Designing a minibinder for methylthioribulose-1-phosphate dehydratase

A methionine projecting from a helix, beside a strand open to backbone pairing, marked the site on the target, methylthioribulose-1-phosphate dehydratase from Gammaproteobacteria.

Target sequence: MGFDDVLATDLAGNSLEPGKKPSAETLLHTQLYAWNPAIGAVLHTHSVNATVLSRLVRGDRLVLQDYELQKAFAGVTTHEGQVEVPIFDNDQDIARLASRVQPWLEAHPHCPGYLIRGHGLYTWGARMSDALRQVEAFEFLFECELKVLSLSR

Starting binder, 68 residues: QRDPDRGGRYEIDSVMPRADSEEEAREQARELVRALRRNFGSSSSRGERAVSVMFLINGEYFELTLYF

Modelled complex:
């Protein structure tokens, strides 16, 4: 049985069960759609690299600079600029977390993603393929940053 | 499962694509499954690897579990 068969059946014949409520985390997704109408897909991921890096960076943002792969992010055409990735403290109260994210989004219309400290990444794109490419770019850059930090000790 | 040609390993915890129709939502789900299979392979048994996908279609939420 292929995964495509399961997907087609689920989409064609199975709606959400009656009475099922969206998870609390849904707010972190819908917030982004409200902020930027061009977003067509939002991804939340967990990884060792994102988790560890978000704990090692002590400030409120990770700055990515001088990597060729930065050009994968929208609005970045050279490796010579900076890409800022904000880091928000983890919070089980999702509404409170979203309220801390909102001012950053309003101030940074080209924000490509954000980290939740000790937790993971939120990133997005105009289409699913764009969002998936951004996850790959972030994960490569996170690993680069971790190796740089390890060698700087 | 290791993949030496890619950066660090990650797992998609949740996905919420915007879709204007069921047909668009199905295409995005297929794209996601293809990307997951390409990046992680199909080495696990069915039902052991899954991702929750939540679609927003015409202002309503639909949640699906995709297996890969």
């Amino acid at each position: 049985m292929g995964f495509d068969d399961v997907l087609a059946t689920d989409l064609a014949g199975n709606s959400l069960e009656p009475g099922k409520k969206p998870s609390a985390e849904t707010l972190l997704h819908t917030q982004l759609y409200a902020w930027n109408p061009a977003i067509g897909a939002v991804l939340h991921t967990h990884s060792v690299n994102a988790t560890v890096l978000s704990r090692l960076v002590r400030g409120d943002r990770l700055v990515l600079q001088d990597y060729e792969l930065q050009k994968a992010f929208a609005g970045v055409t050279t490796h010579e600029g900076q890409v800022e990735v904000p880091i928000f403290d983890n919070d089980q109260d999702i509404a409170r977390l979203a309220s801390r994210v909102q001012p950053w989004l309003e101030a940074h219309p080209h924000c490509p993603g954000y980290l939740i400290r000790g937790h993971g990444l939120y990133t997005w794109g105009a289409r699913m393929s764009d969002a998936l490419r951004q996850v790959e770019a972030f994960e490569f850059l996170f690993e680069c940053e971790l190796k740089v930090l390890s060698l700087s000790r | 499962q290791r993949d030496p040609d890619r950066g660090g390993r990650y797992e998609i915890d949740s996905v919420m694509p915007r879709a204007d129709s069921e047909e668009e939502a199905r295409e995005q789900a297929r794209e996601l499954v293809r990307a997951l299979r390409r990046n992680f392979g199909s080495s696990s048994s069915r039902g052991e690897r899954a991702v929750s996908v939540m679609f927003l279609i015409n202002g309503e939420y639909f949640e699906l579990t995709l297996y890969f």

All structures were predicted, and effects on binding were computed from their interfaces, not measured.

In the starting model, the binder's first strand, residues 11 to 18, paired with the target backbone from Gly40 to His46. Its first helix lay across target Met128 and Leu132, and its third strand reached toward the target's N-terminal region. All substitutions were made in the binder.

Candidate 1. The starting design received arginine in place of Glu22, methionine in place of Leu64 and histidine in place of Phe68. Only Leu64 had made steady contact, with target Leu11. The prediction was essentially unchanged, so the start remained the running best. Met64 rested on target Ser15 and Arg22 grazed target Leu16, apparently an even trade of peripheral contacts.

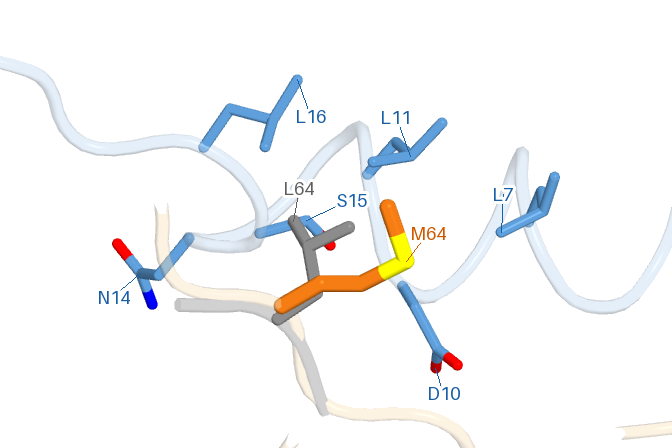
Methionine (orange, new) in place of Leu64 (gray, old), near target Leu11, Ser15 and Leu16 (blue). Only one of the repeated predictions is pictured each time, with dashes for its possible hydrogen bonds; the text counts only contacts that most of the models share.

Candidate 2. This put phenylalanine in place of Ile12, serine in place of Arg18, asparagine in place of Gln28 and glutamine in place of Glu63. Ile12 had touched target Thr45, Arg18 had hydrogen-bonded to target Tyr33, Pro37 and Gly40, and the others had made glancing contacts. The candidate came out behind in the prediction. No reliable pose emerged, though serine would plausibly be too short to cover target Tyr33.

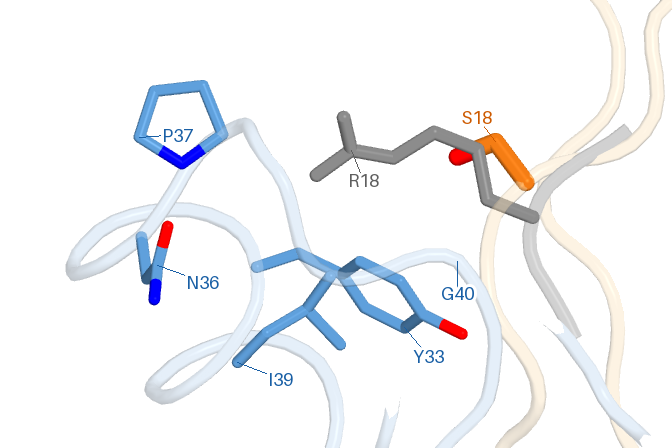
Serine in place of Arg18, overlaid on the earlier pose, near target Tyr33, Pro37 and Gly40.

Candidate 3. Next came arginine in place of Tyr10, aspartate in place of Gln28, alanine in place of Asn39 and isoleucine in place of Phe68. Tyr10 had lain against target Thr45, Val135 and Glu139, and both it and Asn39 had hydrogen-bonded to target Glu136. The set was predicted to diminish binding sharply. The binder could not be placed with confidence, perhaps because its hold around Glu136 was disturbed.

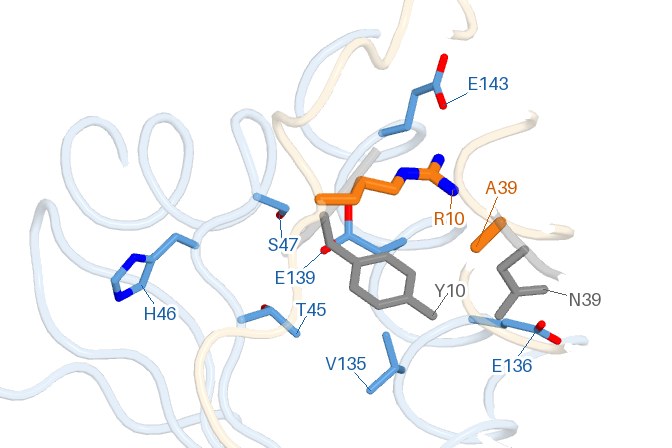
Arginine in place of Tyr10 and alanine in place of Asn39, near target Val135, Glu136 and Glu139.

Candidate 4. The substitutions were aspartate in place of Glu22, arginine in place of Glu31, proline in place of Leu32 and isoleucine in place of Phe62. Glu31 and Leu32 had covered target Met128, while Phe62 had met target Leu16. This was computed to be strongly unfavorable, with no dependable pose. Proline, which cannot donate a helical hydrogen bond, was a natural suspect but was not tested alone.

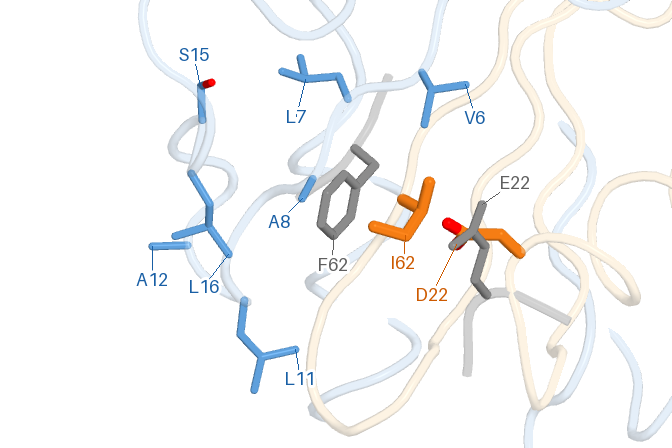
Isoleucine in place of Phe62 and aspartate in place of Glu22, near target Leu7, Leu11 and Leu16.

Candidate 5. Arginine in place of Tyr10 was paired with threonine in place of Leu32. The tyrosine had sat by target Val135 and Glu136, the leucine on target Met128 and Leu132. The pair scored far below the running best. Its placement was uncertain, but nonpolar packing probably suffered at both patches.

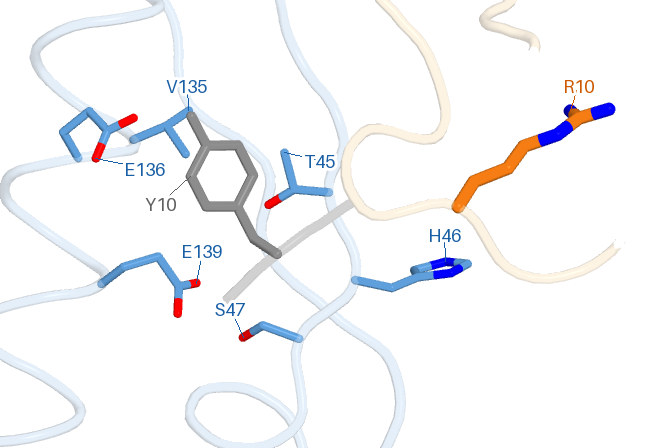
Arginine in place of Tyr10, overlaid on the earlier pose, near target Val135, Glu136 and Glu139.

Candidate 6. This carried isoleucine in place of Glu31 and valine in place of Glu63. Glu31 had leaned on target Met128 and hydrogen-bonded to target Ser129; Glu63 had brushed target Leu16 and Lys20. It came out ahead in the prediction and became the running best. Ile31 packed against target Met128 and Ser129, binder Gln28 settled onto that methionine, and Val63 paired with the backbone of target Glu17. A more nonpolar cover for the methionine, or valine's preference for strands, may have helped.

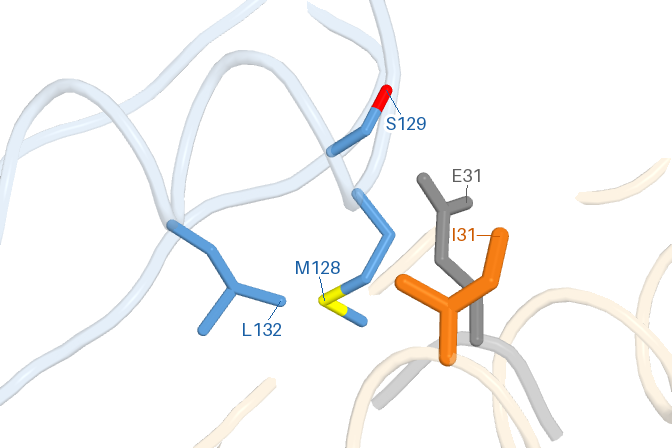
Isoleucine in place of Glu31, near target Met128, Ser129 and Leu132.

Candidate 7. The binder took asparagine in place of Asp13, glutamine in place of Val15, tyrosine in place of Arg18 and leucine in place of Val63. These had respectively contacted target His44 and His46, Leu43 and Met128, Tyr33 and Gly40, and Glu17. By the model, it was much less likely to bind. No trustworthy pose was available, although a polar glutamine would be expected to suit Val15's greasy surroundings poorly.

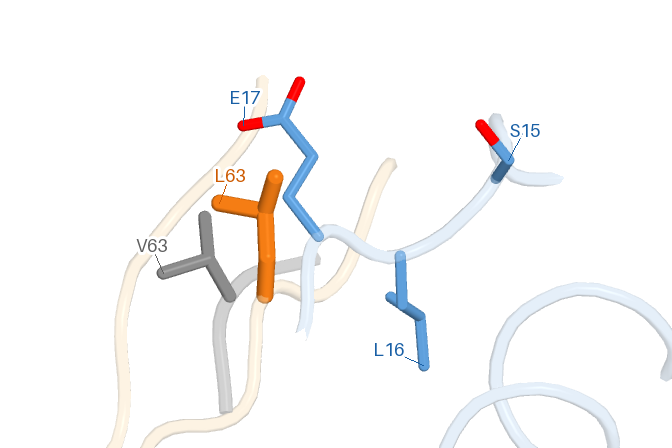
Leucine in place of Val63, overlaid on the earlier pose, near target Ser15, Leu16 and Glu17.

Candidate 8. This combined proline in place of Arg9, lysine in place of Arg18, aspartate in place of Ser21 and alanine in place of Glu27. Arg9 had formed a salt bridge with target Glu136, Arg18 had lain on target Tyr33, and the others had lacked steady partners. The combination was computed to be very unfavorable. Lys18 preserved much of arginine's role, whereas Pro9 only skimmed target Ser47 and Glu139, suggesting that the lost bridge or a stiffened loop was responsible.

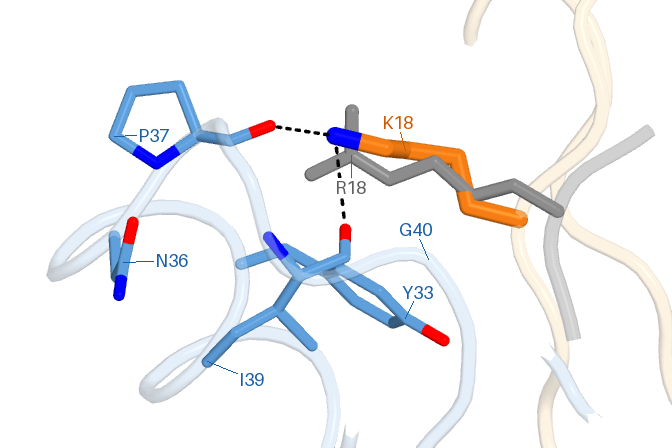
Lysine in place of Arg18, near target Tyr33, Pro37, Ile39 and Gly40.

Candidate 9. Here the binder had arginine in place of Asp13, glycine in place of Ser42, arginine in place of Tyr61 and methionine in place of Leu64. Asp13 had paired with target His44 near the like-charged target Glu25, and Ser42 had been free. Tyr61 had touched target Pro22, and Leu64 target Leu7 and Leu16. The set was predicted to boost binding greatly and was carried forward. Arg13 added packing on target Thr45, Arg61 paired with the backbone of target Gly19, and Met64 met target Asn14 and Leu16, which binder Arg26 and Ile57 respectively also engaged. The wider grip on the target's N-terminal region may have contributed, but no substitution could be credited alone.

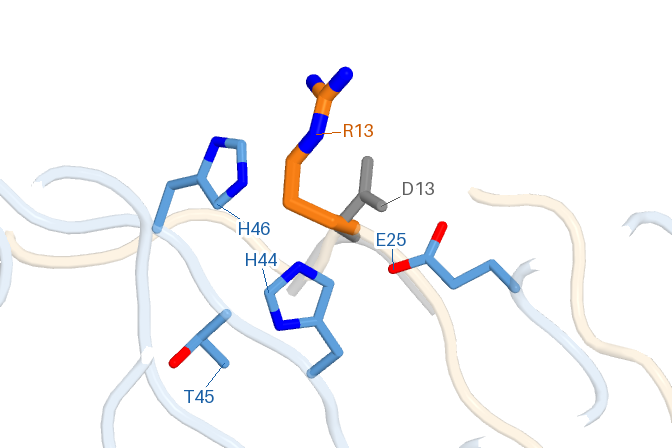
Arginine in place of Asp13, near target Glu25, His44, Thr45 and His46.

Candidate 10. Proline in place of Arg9, the salt-bridge partner of target Glu136, came with arginine in place of Tyr67, which had grazed target Asn14. The candidate fell far behind in the prediction. Pro9 held no steady contact, and the binder shifted toward target Val6. A second large drop involving this proline pointed to the loop.

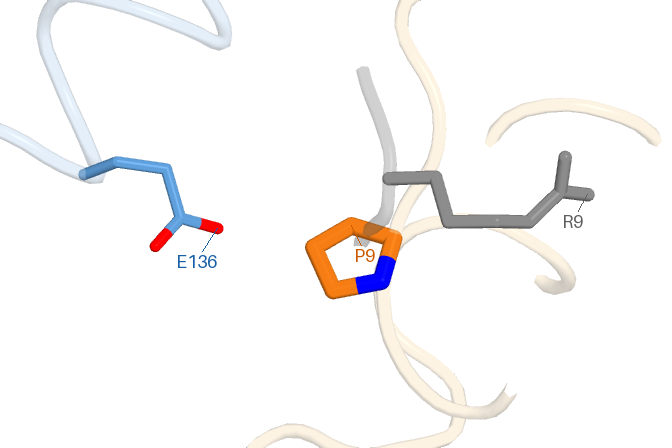
Proline in place of Arg9, with target Glu136 and the earlier binder overlaid on the new pose.

Candidate 11. This introduced arginine in place of Tyr10, arginine in place of Pro17, tyrosine in place of Phe55 and proline in place of Ile57. Tyr10 had bonded to target Glu136, Pro17 had touched target Met128, and the other two had rested on target Leu16. It scored below the running best. The binder adopted a different pose, with Arg10 and Pro57 disengaged. Losing the ring and putting proline within the second strand were both plausible causes.

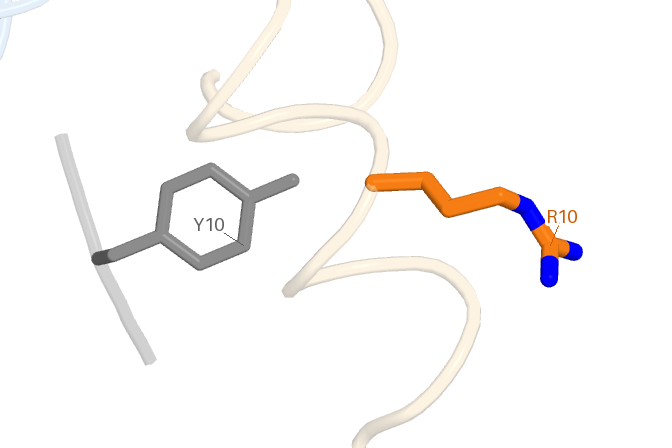
Arginine in place of Tyr10, with the earlier binder overlaid on the new pose and no target residue near enough to draw.

Candidate 12. Serine in place of Arg13 accompanied lysine in place of Arg30. Arg13 had run along target His44, Thr45 and His46, and Arg30 had touched target Leu11. Predicted binding hardly moved, and neither was kept. Ser13 retained the backbone bond to target His44, and Lys30 still reached the leucine. Position 13 therefore seemed not to need a positive charge.

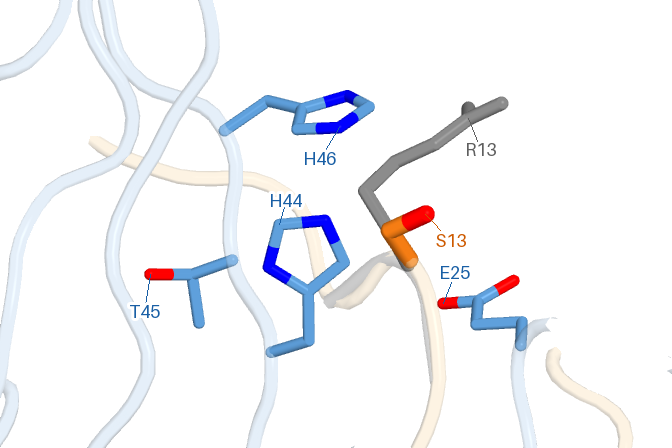
Serine in place of Arg13, near target Glu25, His44, Thr45 and His46.

Candidate 13. The substitutions were alanine in place of Pro17, isoleucine in place of Met54 and arginine in place of Tyr67. Pro17 had rested on target Met128, Met54 had no steady partner, and Tyr67 had brushed target Asn14. The design was more likely to bind, by the model, and became the running best. Ala17 packed against target Ala41, while Ile54 and Arg67 made no lasting contact. Alanine may have relaxed the pairing strand, but some packing was lost elsewhere and the contacts did not clearly explain the gain.

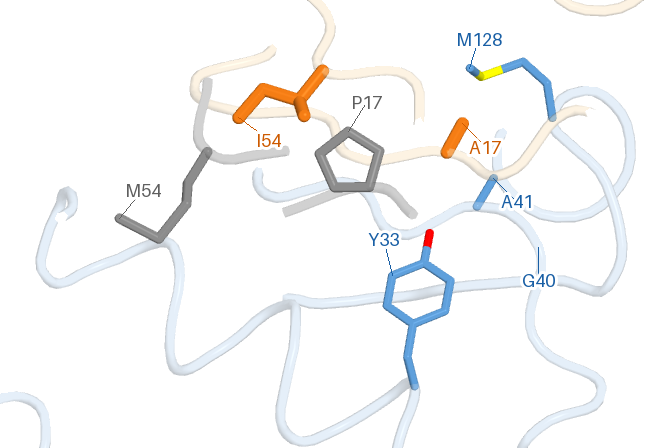
Alanine in place of Pro17 and isoleucine in place of Met54, with target Tyr33, Ala41 and Met128.

Candidate 14. This put glutamate in place of Arg13, lysine in place of Arg18 and glutamine in place of Val33. The arginines had paired with target His44 and Gly40, respectively; the valine had no steady contact. It scored level with the running best, which stood. Both backbone pairings survived, and Lys18 still covered target Tyr33. Tolerance of an acid at position 13 argued against charge relief as the main explanation for candidate 9.

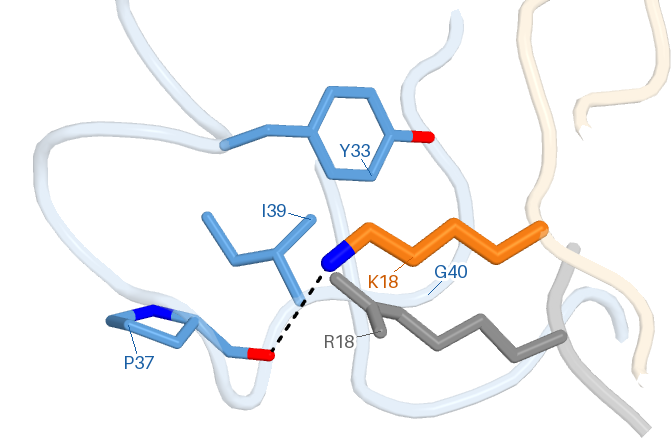
Lysine in place of Arg18, beside target Tyr33, Pro37 and Gly40.

Candidate 15. Lysine in place of Tyr10 was joined by aspartate in place of Arg37. Only the tyrosine had been engaged, with target Val135, Glu136 and Glu139. The pair was predicted to diminish binding. Lys10 formed a salt bridge with target Glu136 while binder Arg9 lost its own, so the ring was apparently given up for an interaction the loop already had.

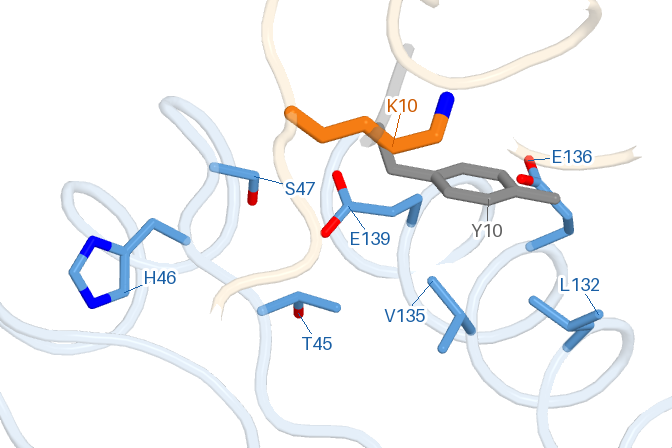
Lysine in place of Tyr10, near target Ser47, Val135, Glu136 and Glu139.

Candidate 16. Next came glutamate in place of Val15, which had nestled against target Leu43 and Met128, and phenylalanine in place of the unengaged Arg37. This scored far below the running best. Neither new residue made steady contact, the pose shifted, and binder Arg9 lost its salt bridge. The cost of burying a carboxylate in a hydrophobic patch was the likely reason.

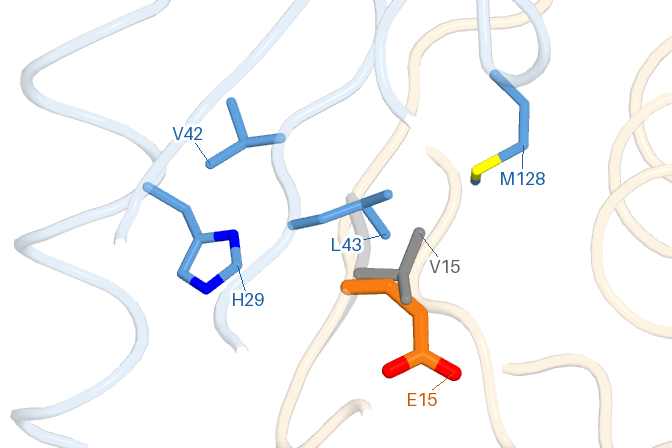
Glutamate in place of Val15, near target Val42, Leu43 and Met128.

Candidate 17. The binder received tryptophan in place of Tyr10, glutamine in place of Glu11, arginine in place of Ser14 and aspartate in place of Gln28. The first three had hydrogen-bonded to target Glu136, His46 and His29, respectively, and Gln28 had touched target Met128. The computed effect was neutral, and the set was not retained. Trp10 reproduced tyrosine's contacts and Gln11 kept the backbone pairing. Arg14 and Asp28 formed salt bridges with target Glu25 and Arg127, perhaps offset by the cost of shedding water.

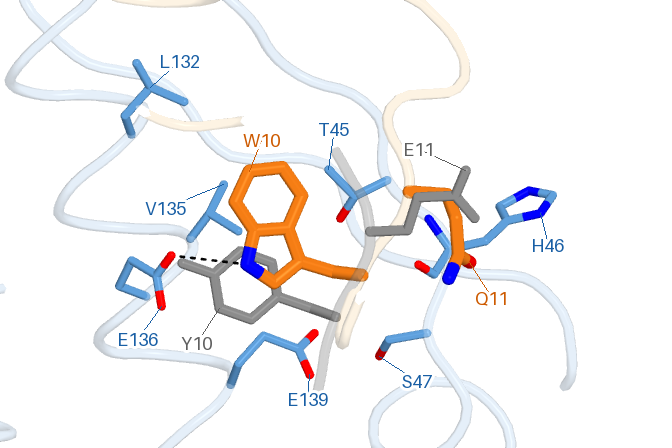
Tryptophan in place of Tyr10 and glutamine in place of Glu11, near target His46, Val135, Glu136 and Glu139.

Candidate 18. This carried lysine in place of Arg18, glutamine in place of Arg61 and tyrosine in place of Arg67. Arg18 had covered target Tyr33 and Gly40, Arg61 by then only grazed target Asn14, and Arg67 had been free. The prediction was about even, leaving the running best unchanged. Lys18 again stood in for arginine, Gln61 paired with the backbone of target Gly19, and Tyr67 skimmed target Asp10 and Asn14. These positions seemed to allow some latitude.

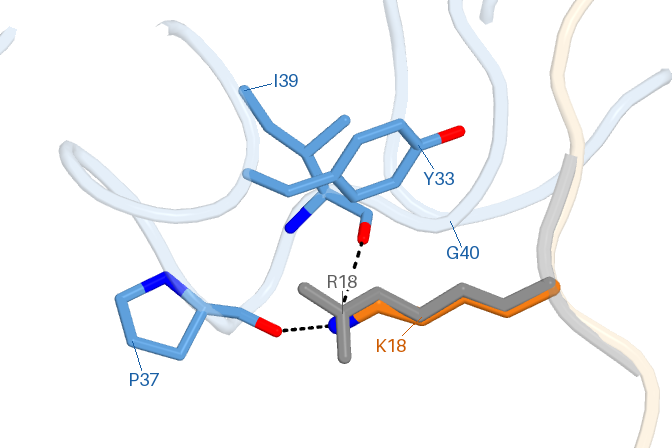
Lysine in place of Arg18, near target Tyr33 and Gly40, with the earlier binder overlaid on the new pose.

The best design overall was candidate 13, which also carried the substitutions of candidates 6 and 9. It scored far above the start, with a confidently predicted interface.

Final binder: QRDPDRGGRYEIRSVMARADSEEEAREQARILVRALRRNFGGSSSRGERAVSVIFLINGERFVMTLRF

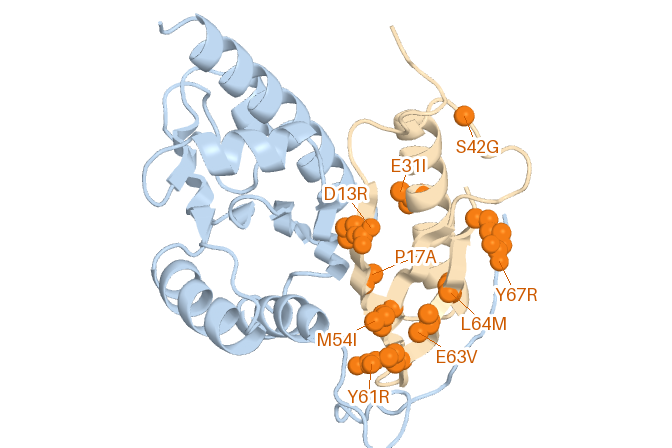
The final complex, with the target pale blue, the binder pale orange and side chains that differ from the start as orange spheres.

The predictions favored a binder strand whose positions 11, 13, 14, 16 and 18 paired with the target backbone from Gly40 to His46. Position 13 accepted arginine, serine or glutamate. The best design kept nonpolar Val15 against target Leu43 and Met128, Met16 (never varied) against target His29 and Tyr33, and a small Ala17 against target Ala41. A long basic side chain, arginine or lysine, suited position 18.

In the preceding loop, the models preferred Arg9 opposite target Glu136 and an aromatic hydrogen-bond donor, tyrosine or tryptophan, at position 10. On the helix, they favored nonpolar Ile31, Leu32 and Ala35 over target Met128, Ser129 and Leu132. Added salt bridges at the rim brought no evident predicted gain. Substitutions always came in groups, so individual blame remained an inference, but the predictions argued against proline at binder positions 9, 32 or 57, a basic residue at 10, and polar or charged side chains at 15 and 32.